Designing a minibinder for the thioredoxin-like protein YdfQ

How does a small protein cover a surface where oily side chains lie beside both acids and bases? Burying the oily groups is favorable, but a charge taken out of water needs a partner. This site on YdfQ, a thioredoxin-like protein from Bacillales, poses that problem. All structures and outcomes here are a computer model's predictions, not laboratory measurements.

Target sequence: MSFKTIETNTDLEQFITDNELAFLYISRPNCSVCKGLLPQVEEIMKKYPKIALGYVNADQLPDVAGKFSIFTVPVLLLLVDGKEYLREARIVHLQQFEEKIEKIYQGFYSI

Starting binder: LPGYYYRIESRDRGIRREDEYYIAFFVDILYRRFRAQGLSNDEMRRRMRRYFRDFFRDYGFDPDDVTMDFYFN

Predicted complex (target, then binder):
Amino acid sequence: MSFKTIETNTDLEQFITDNELAFLYISRPNCSVCKGLLPQVEEIMKKYPKIALGYVNADQLPDVAGKFSIFTVPVLLLLVDGKEYLREARIVHLQQFEEKIEKIYQGFYSI
Amino acid sequence: LPGYYYRIESRDRGIRREDEYYIAFFVDILYRRFRAQGLSNDEMRRRMRRYFRDFFRDYGFDPDDVTMDFYFN
Repeated sequence: MSFKTIETNTDLEQFITDNELAFLYISRPNCSVCKGLLPQVEEIMKKYPKIALGYVNADQLPDVAGKFSIFTVPVLLLLVDGKEYLREARIVHLQQFEEKIEKIYQGFYSI
Repeated sequence: LPGYYYRIESRDRGIRREDEYYIAFFVDILYRRFRAQGLSNDEMRRRMRRYFRDFFRDYGFDPDDVTMDFYFN
């Protein structure tokens, strides 16, 4: 499943509302780390098809910074029923990220 | 302010900080969902105890060695 590009505040609110598990990858065009990390995150998230994947360009949608208290990119967010439960920023340890997503995914669908 | 409080007691071994992290997540997720469904405090308590019994068994605890108590406003 590929990332949906979210371009407006209305689309962002709809994305969050429509999806029980919503994952946001928040980036900027001139972020080399963001460009390098994204394909690796995409590969991990293939294992979790019930998590909706959204991509946000923080330069195009600057309100995202205030909404989620974002100070640098990339930021990886997992929202459950519209509430933030997981955040990775600065240095993303992919093995630890995958373990966290796995535990949340398995626990959520065991409810 | 979240409208609930819970306690965990474990006889055999301590609860790891990593596991406490996920316990806190799922208590909060379940509470919010059960409130949205209109469940009574007693029914929420029963369902949370059921869920976490399975959680602790999956993490290698004997279910008889771990007790959770839930308090709802």

Each round makes one or more swaps in the running best, which at first is the starting binder.

Round 1. What does D28I do? Asp28, in the binder's first helix, forms a salt bridge with target Lys83 and rests against target Tyr85, hydrogen bonding to it. Result: A large predicted loss. The variant has no reliable placement on the target, probably because isoleucine can supply neither polar interaction.

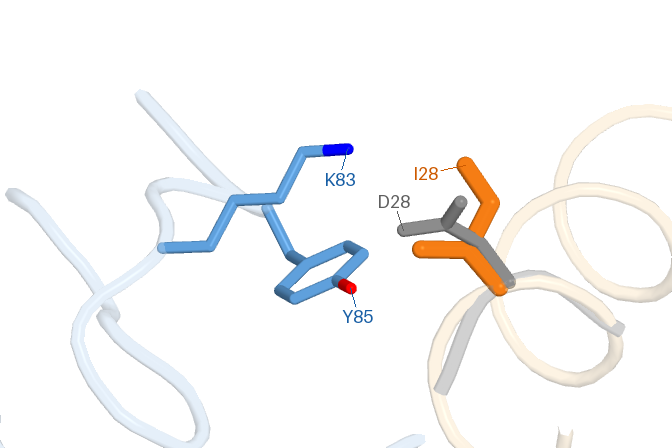
D28I, overlaid on the earlier pose near target Lys83 and Tyr85, with the old side chain gray, the new one orange and target residues blue. Only one of the repeated predictions is pictured each time, with dashes for its possible hydrogen bonds; only those that persist from model to model count as bonds in the text.

Round 2. How do L30Y and R33D fare together? Binder Leu30 touches target Ile111, while binder Arg33 pairs with target Glu20 and Asp81 and leans on Phe108. Result: Predicted binding is greatly reduced, and the complex is uncertain. An aspartate facing two acids may be repelled, though the bulkier tyrosine could also contribute.

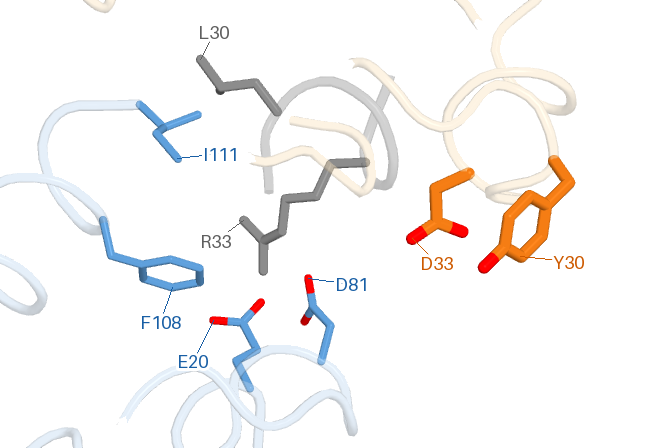
L30Y and R33D, overlaid on the earlier pose near target Glu20, Asp81, Phe108 and Ile111.

Round 3. What if R33D accompanies D28Y? The original binder residues form salt bridges, Asp28 with target Lys83 and Arg33 with target Glu20 and Asp81. Result: The pair is predicted to diminish binding sharply. No convincing arrangement emerges, plausibly because the charges no longer match at either position.

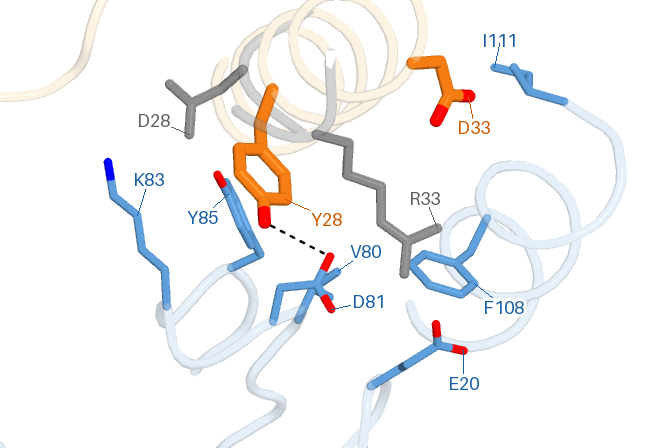
D28Y and R33D, with target residues including Glu20, Asp81, Lys83 and Tyr85.

Round 4. What follows from R32K? Binder Arg32 lies against target Lys83, although both are positive. Result: The variant is predicted to bind more weakly, and its position is unclear. Lysine retains the charge, so arginine's shape or hydrogen bonding may matter.

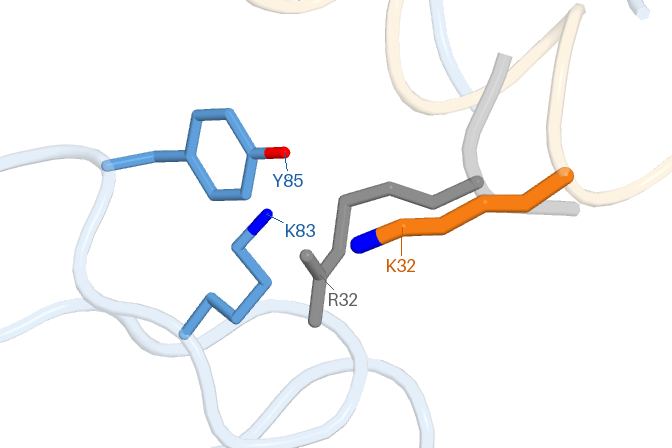
R32K beside target Lys83 and Tyr85.

Round 5. What comes of Y22N with R33K? Binder Tyr22 lies on target Lys103 and Ile104, and binder Arg33 meets target Glu20, Asp81 and Phe108. Result: A large predicted loss, with no dependable structure for the complex. Asparagine offers less packing surface and lysine may span two acids less well, but their effects cannot be separated.

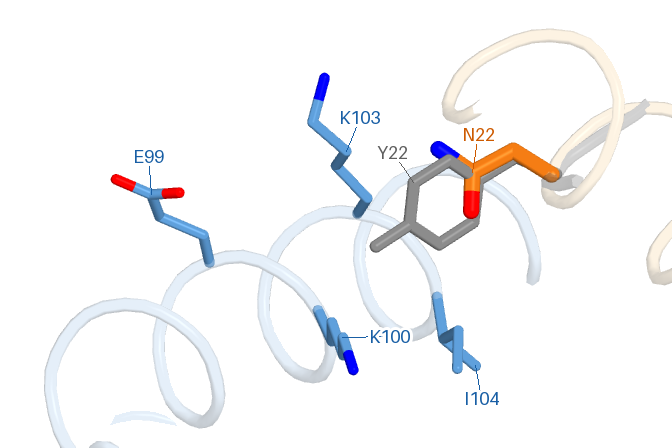
Y22N, overlaid on the earlier pose near target Glu99, Lys100, Lys103 and Ile104.

Round 6. What does R33H do alone? It replaces the same binder arginine, the partner of target Glu20, Asp81 and Phe108. Result: Predicted binding is much reduced, and the binder cannot be placed with confidence. Histidine is shorter and mostly neutral, so it probably cannot sustain the salt bridges.

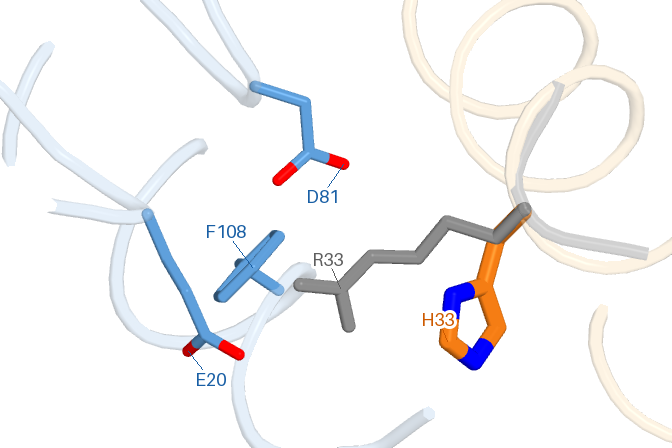
R33H, overlaid on the earlier pose near target Glu20, Asp81 and Phe108.

Round 7. How does the site respond to F25W and Y59W? Binder Phe25 contacts target Tyr85 and Ile104, while Tyr59, in the binder's second helix, only grazes target Lys103. Result: The variant is predicted to bind far more weakly, with no settled orientation. Crowding at position 25 is plausible, but neither tryptophan is tested alone.

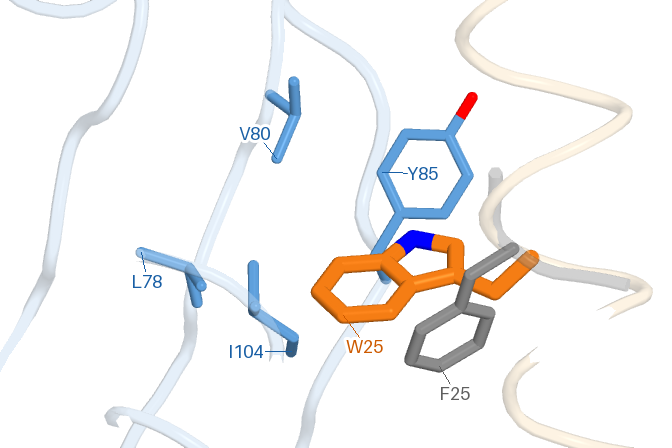
F25W, overlaid on the earlier pose near target Leu78, Val80, Tyr85 and Ile104.

Round 8. What happens when R32D reverses a charge? Binder Arg32 sits against the positive target Lys83. Result: A predicted loss, despite the prospect of a salt bridge. The geometry is too uncertain to show why, but since lysine also loses ground, charge alone seems a poor guide here.

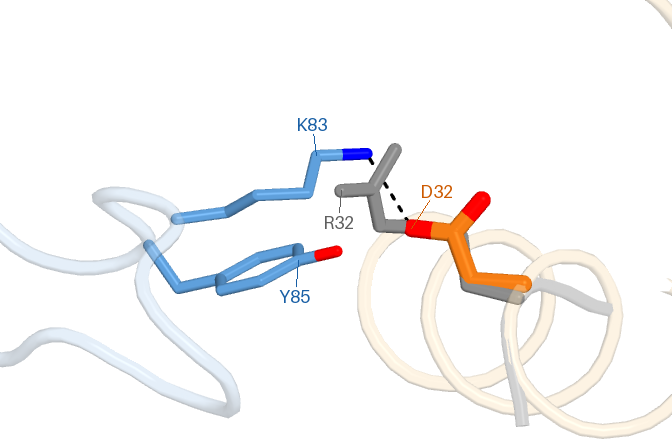
R32D beside target Lys83 and Tyr85.

Round 9. What is the effect of I29S with Y51R? Binder Ile29 nestles among target Val80, Tyr85 and Phe108. Tyr51, in the binder's second helix, hydrogen bonds to the backbone of target Gly107 and touches Ser110 and Ile111. Result: Predicted binding is greatly reduced, leaving no trustworthy contacts. Either swap could cost nonpolar packing.

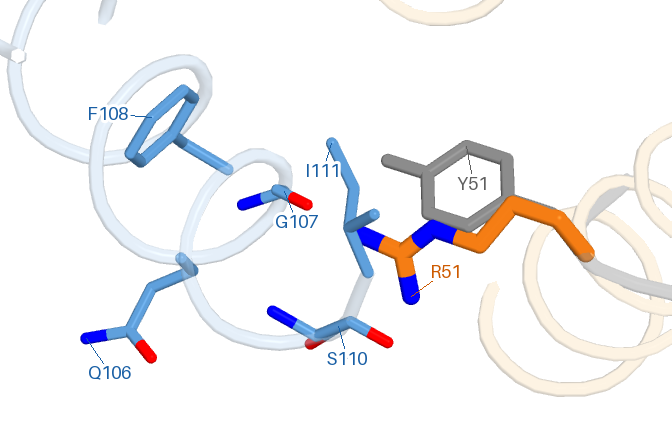
Y51R, overlaid on the earlier pose near target Gly107, Phe108, Ser110 and Ile111.

Round 10. How does I29M fare? Binder Ile29 occupies the hydrophobic patch formed by target Val80, Tyr85 and Phe108. Result: A large predicted loss, with no clear docking position. Methionine is also nonpolar, so the patch may prefer a compact, branched side chain to a long, flexible one.

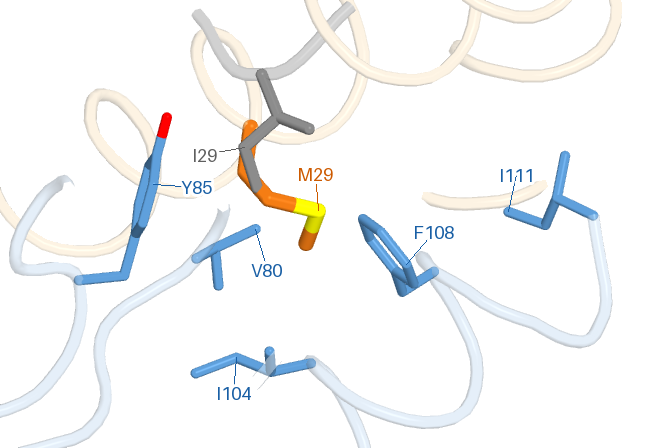
I29M among target Val80, Tyr85, Ile104, Phe108 and Ile111.

Round 11. What does D54R change? Asp54, in the binder's second helix, has no lasting contact with the target. Result: A predicted gain, and this variant becomes the running best. Arg54 hydrogen bonds to the backbone of target Ser110, probably because it has the reach and donor groups that aspartate lacks.

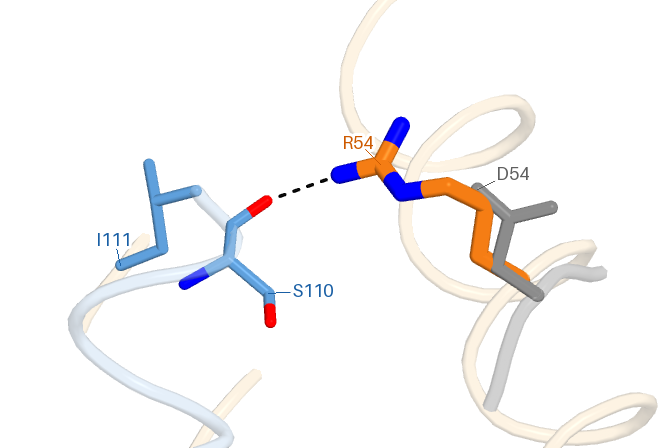
D54R beside target Ser110 and Ile111.

Round 12. What happens with F26S? Phe26, in the binder's first helix, lies across Ile104, Gly107 and Phe108 of a target helix. Result: The swap is predicted to diminish binding greatly, and no reliable complex appears. Glycine leaves room for a ring to lie close, and small, polar serine probably leaves that space empty.

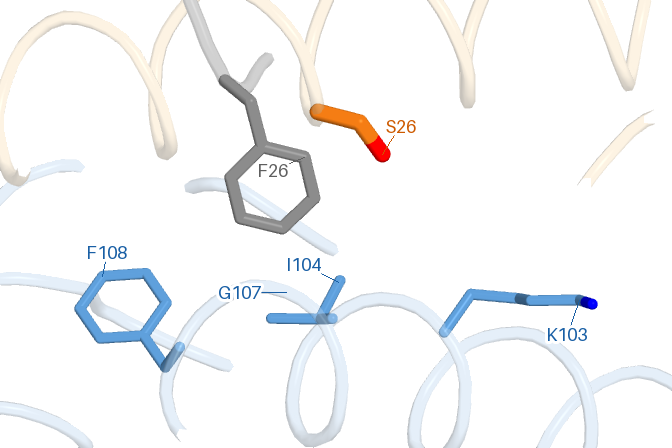
F26S near target Lys103, Ile104, Gly107 and Phe108.

Round 13. What about F26I? It puts a branched hydrocarbon where the binder's ring meets target Ile104, Gly107 and Phe108. Result: Another large predicted loss, again with uncertain placement. Together with serine, this suggests that the position needs phenylalanine's size and flatness as well as its oiliness.

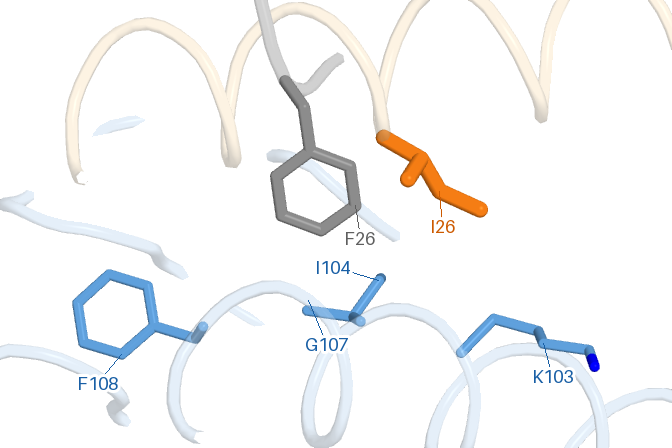
F26I near target Lys103, Ile104, Gly107 and Phe108.

Round 14. What does trimming one carbon with I29V do? Binder Ile29 touches target Val80, Tyr85 and Phe108. Result: Predicted binding is reduced. Val29 keeps those partners, while binder Tyr21 gains a hydrogen bond to the backbone of target Tyr85 and binder Phe25 reaches target Val80. These additions apparently fail to offset a less completely filled patch.

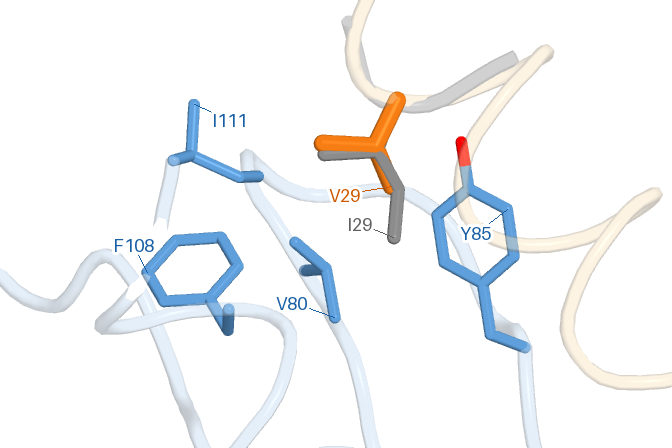
I29V among target Val80, Tyr85, Phe108 and Ile111.

Round 15. How do L1S and N41D fare? Neither Leu1, in the binder's opening loop, nor Asn41, in its second helix, consistently touches the target. Result: Predicted binding is improved, and both swaps join the running best. The new residues make no steady target contact either, so contacts do not explain the gain, and neither swap can be credited alone.

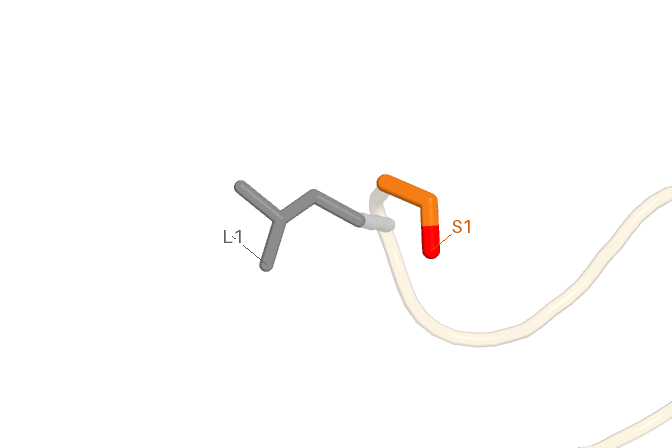
L1S, with no target residue close enough to be drawn.

Round 16. What follows from F25I? The ring of binder Phe25 rests on target Tyr85 and Ile104. Result: The swap is predicted to boost binding greatly and enters the running best. Ile25 touches only Tyr85, so added contacts are not the explanation. A smaller aliphatic side chain may let the rest of the helix sit more comfortably.

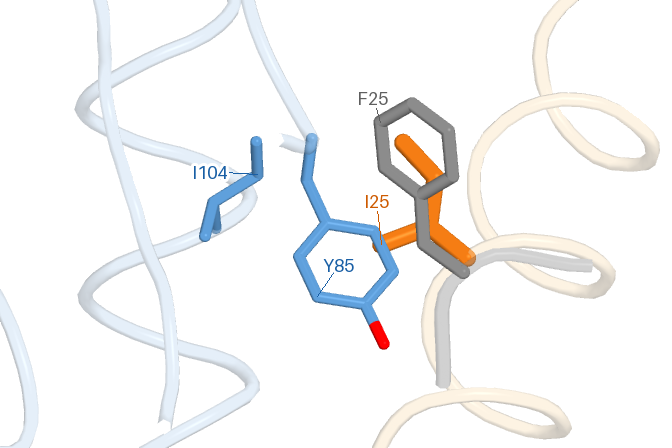
F25I beside target Tyr85 and Ile104.

Round 17. What does Y51L do? Binder Tyr51 now covers target Gly107, Ser110 and Ile111 and hydrogen bonds to the Gly107 backbone. Result: The variant is predicted to bind more weakly. Leu51 retains only target Ile111, which binder Phe26 now also touches. Losing the hydroxyl's bond and the ring's breadth is the likely cost.

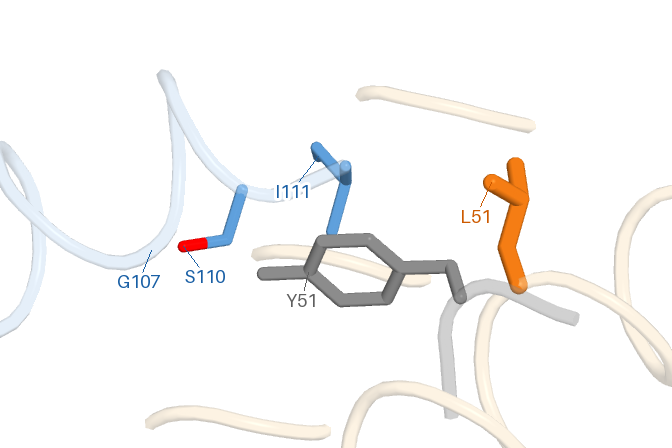
Y51L near target Gly107, Ser110 and Ile111.

Round 18. How does moving a branch with I25L play out? Binder Ile25 leans on target Tyr85. Result: Predicted binding is essentially unchanged, and the running best keeps isoleucine. Leu25 touches target Tyr85 and Ile104, while binder Arg32 loses a hydrogen bond to the backbone of target Asp81. Either medium aliphatic side chain seems to fit.

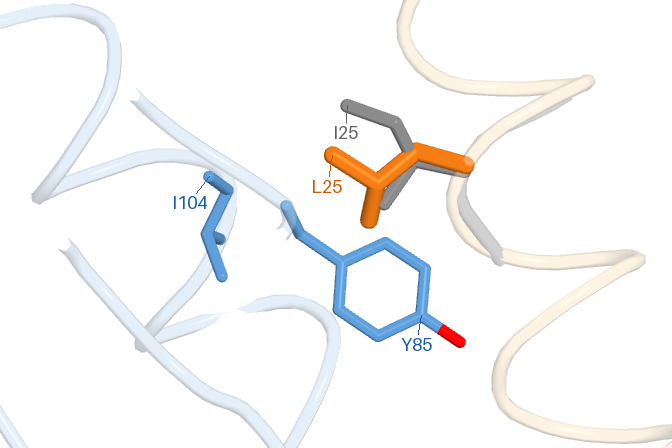
I25L beside target Tyr85 and Ile104.

Round 19. What does lengthening an acid with D28E do? Binder Asp28 pairs with target Lys83 and both touches and hydrogen bonds to target Tyr85. Result: A predicted loss. Glu28 keeps these interactions and also lies against Lys83, but binder Tyr22 loses contact with target Lys100. The extra length may nudge the helix or be costlier to hold still.

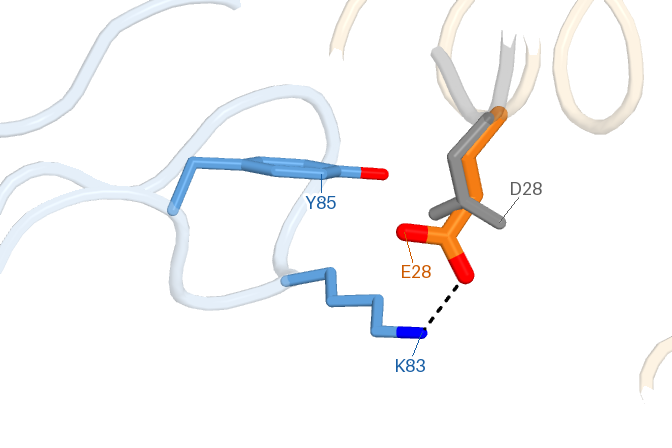
D28E beside target Lys83 and Tyr85.

The best design overall comes from round 16. It carries L1S, F25I, N41D and D54R and is predicted to bind far more tightly than the start.

Final binder: SPGYYYRIESRDRGIRREDEYYIAIFVDILYRRFRAQGLSDDEMRRRMRRYFRRFFRDYGFDPDDVTMDFYFN

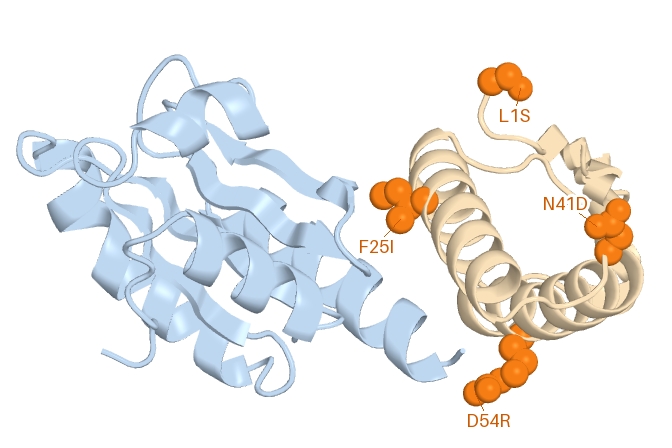
The final complex, with the target pale blue, the binder pale orange and side chains that differ from the start as orange spheres.

What does this target want from a binder? The predictions favor a first helix with a closely fitted hydrophobic face: a flat Phe26 over target Ile104, Gly107 and Phe108, a branched Ile29 among target Val80, Tyr85 and Phe108, and isoleucine or leucine at position 25. Binder Tyr22 and Leu30 extend that face, though neither is tested alone.

Around it, they favor a short acid, Asp28, facing target Lys83 and Tyr85, with binder Arg33 spanning target Glu20 and Asp81 and arginine kept at position 32. On the binder's second helix, they favor Tyr51 and Arg54, which hydrogen bond to the target's backbone.

The changes to avoid, by these predictions, are removing the binder's salt bridges, lengthening Asp28, giving up the rings at 26 or 51, shrinking or lengthening Ile29, and placing a bulky aromatic at 25.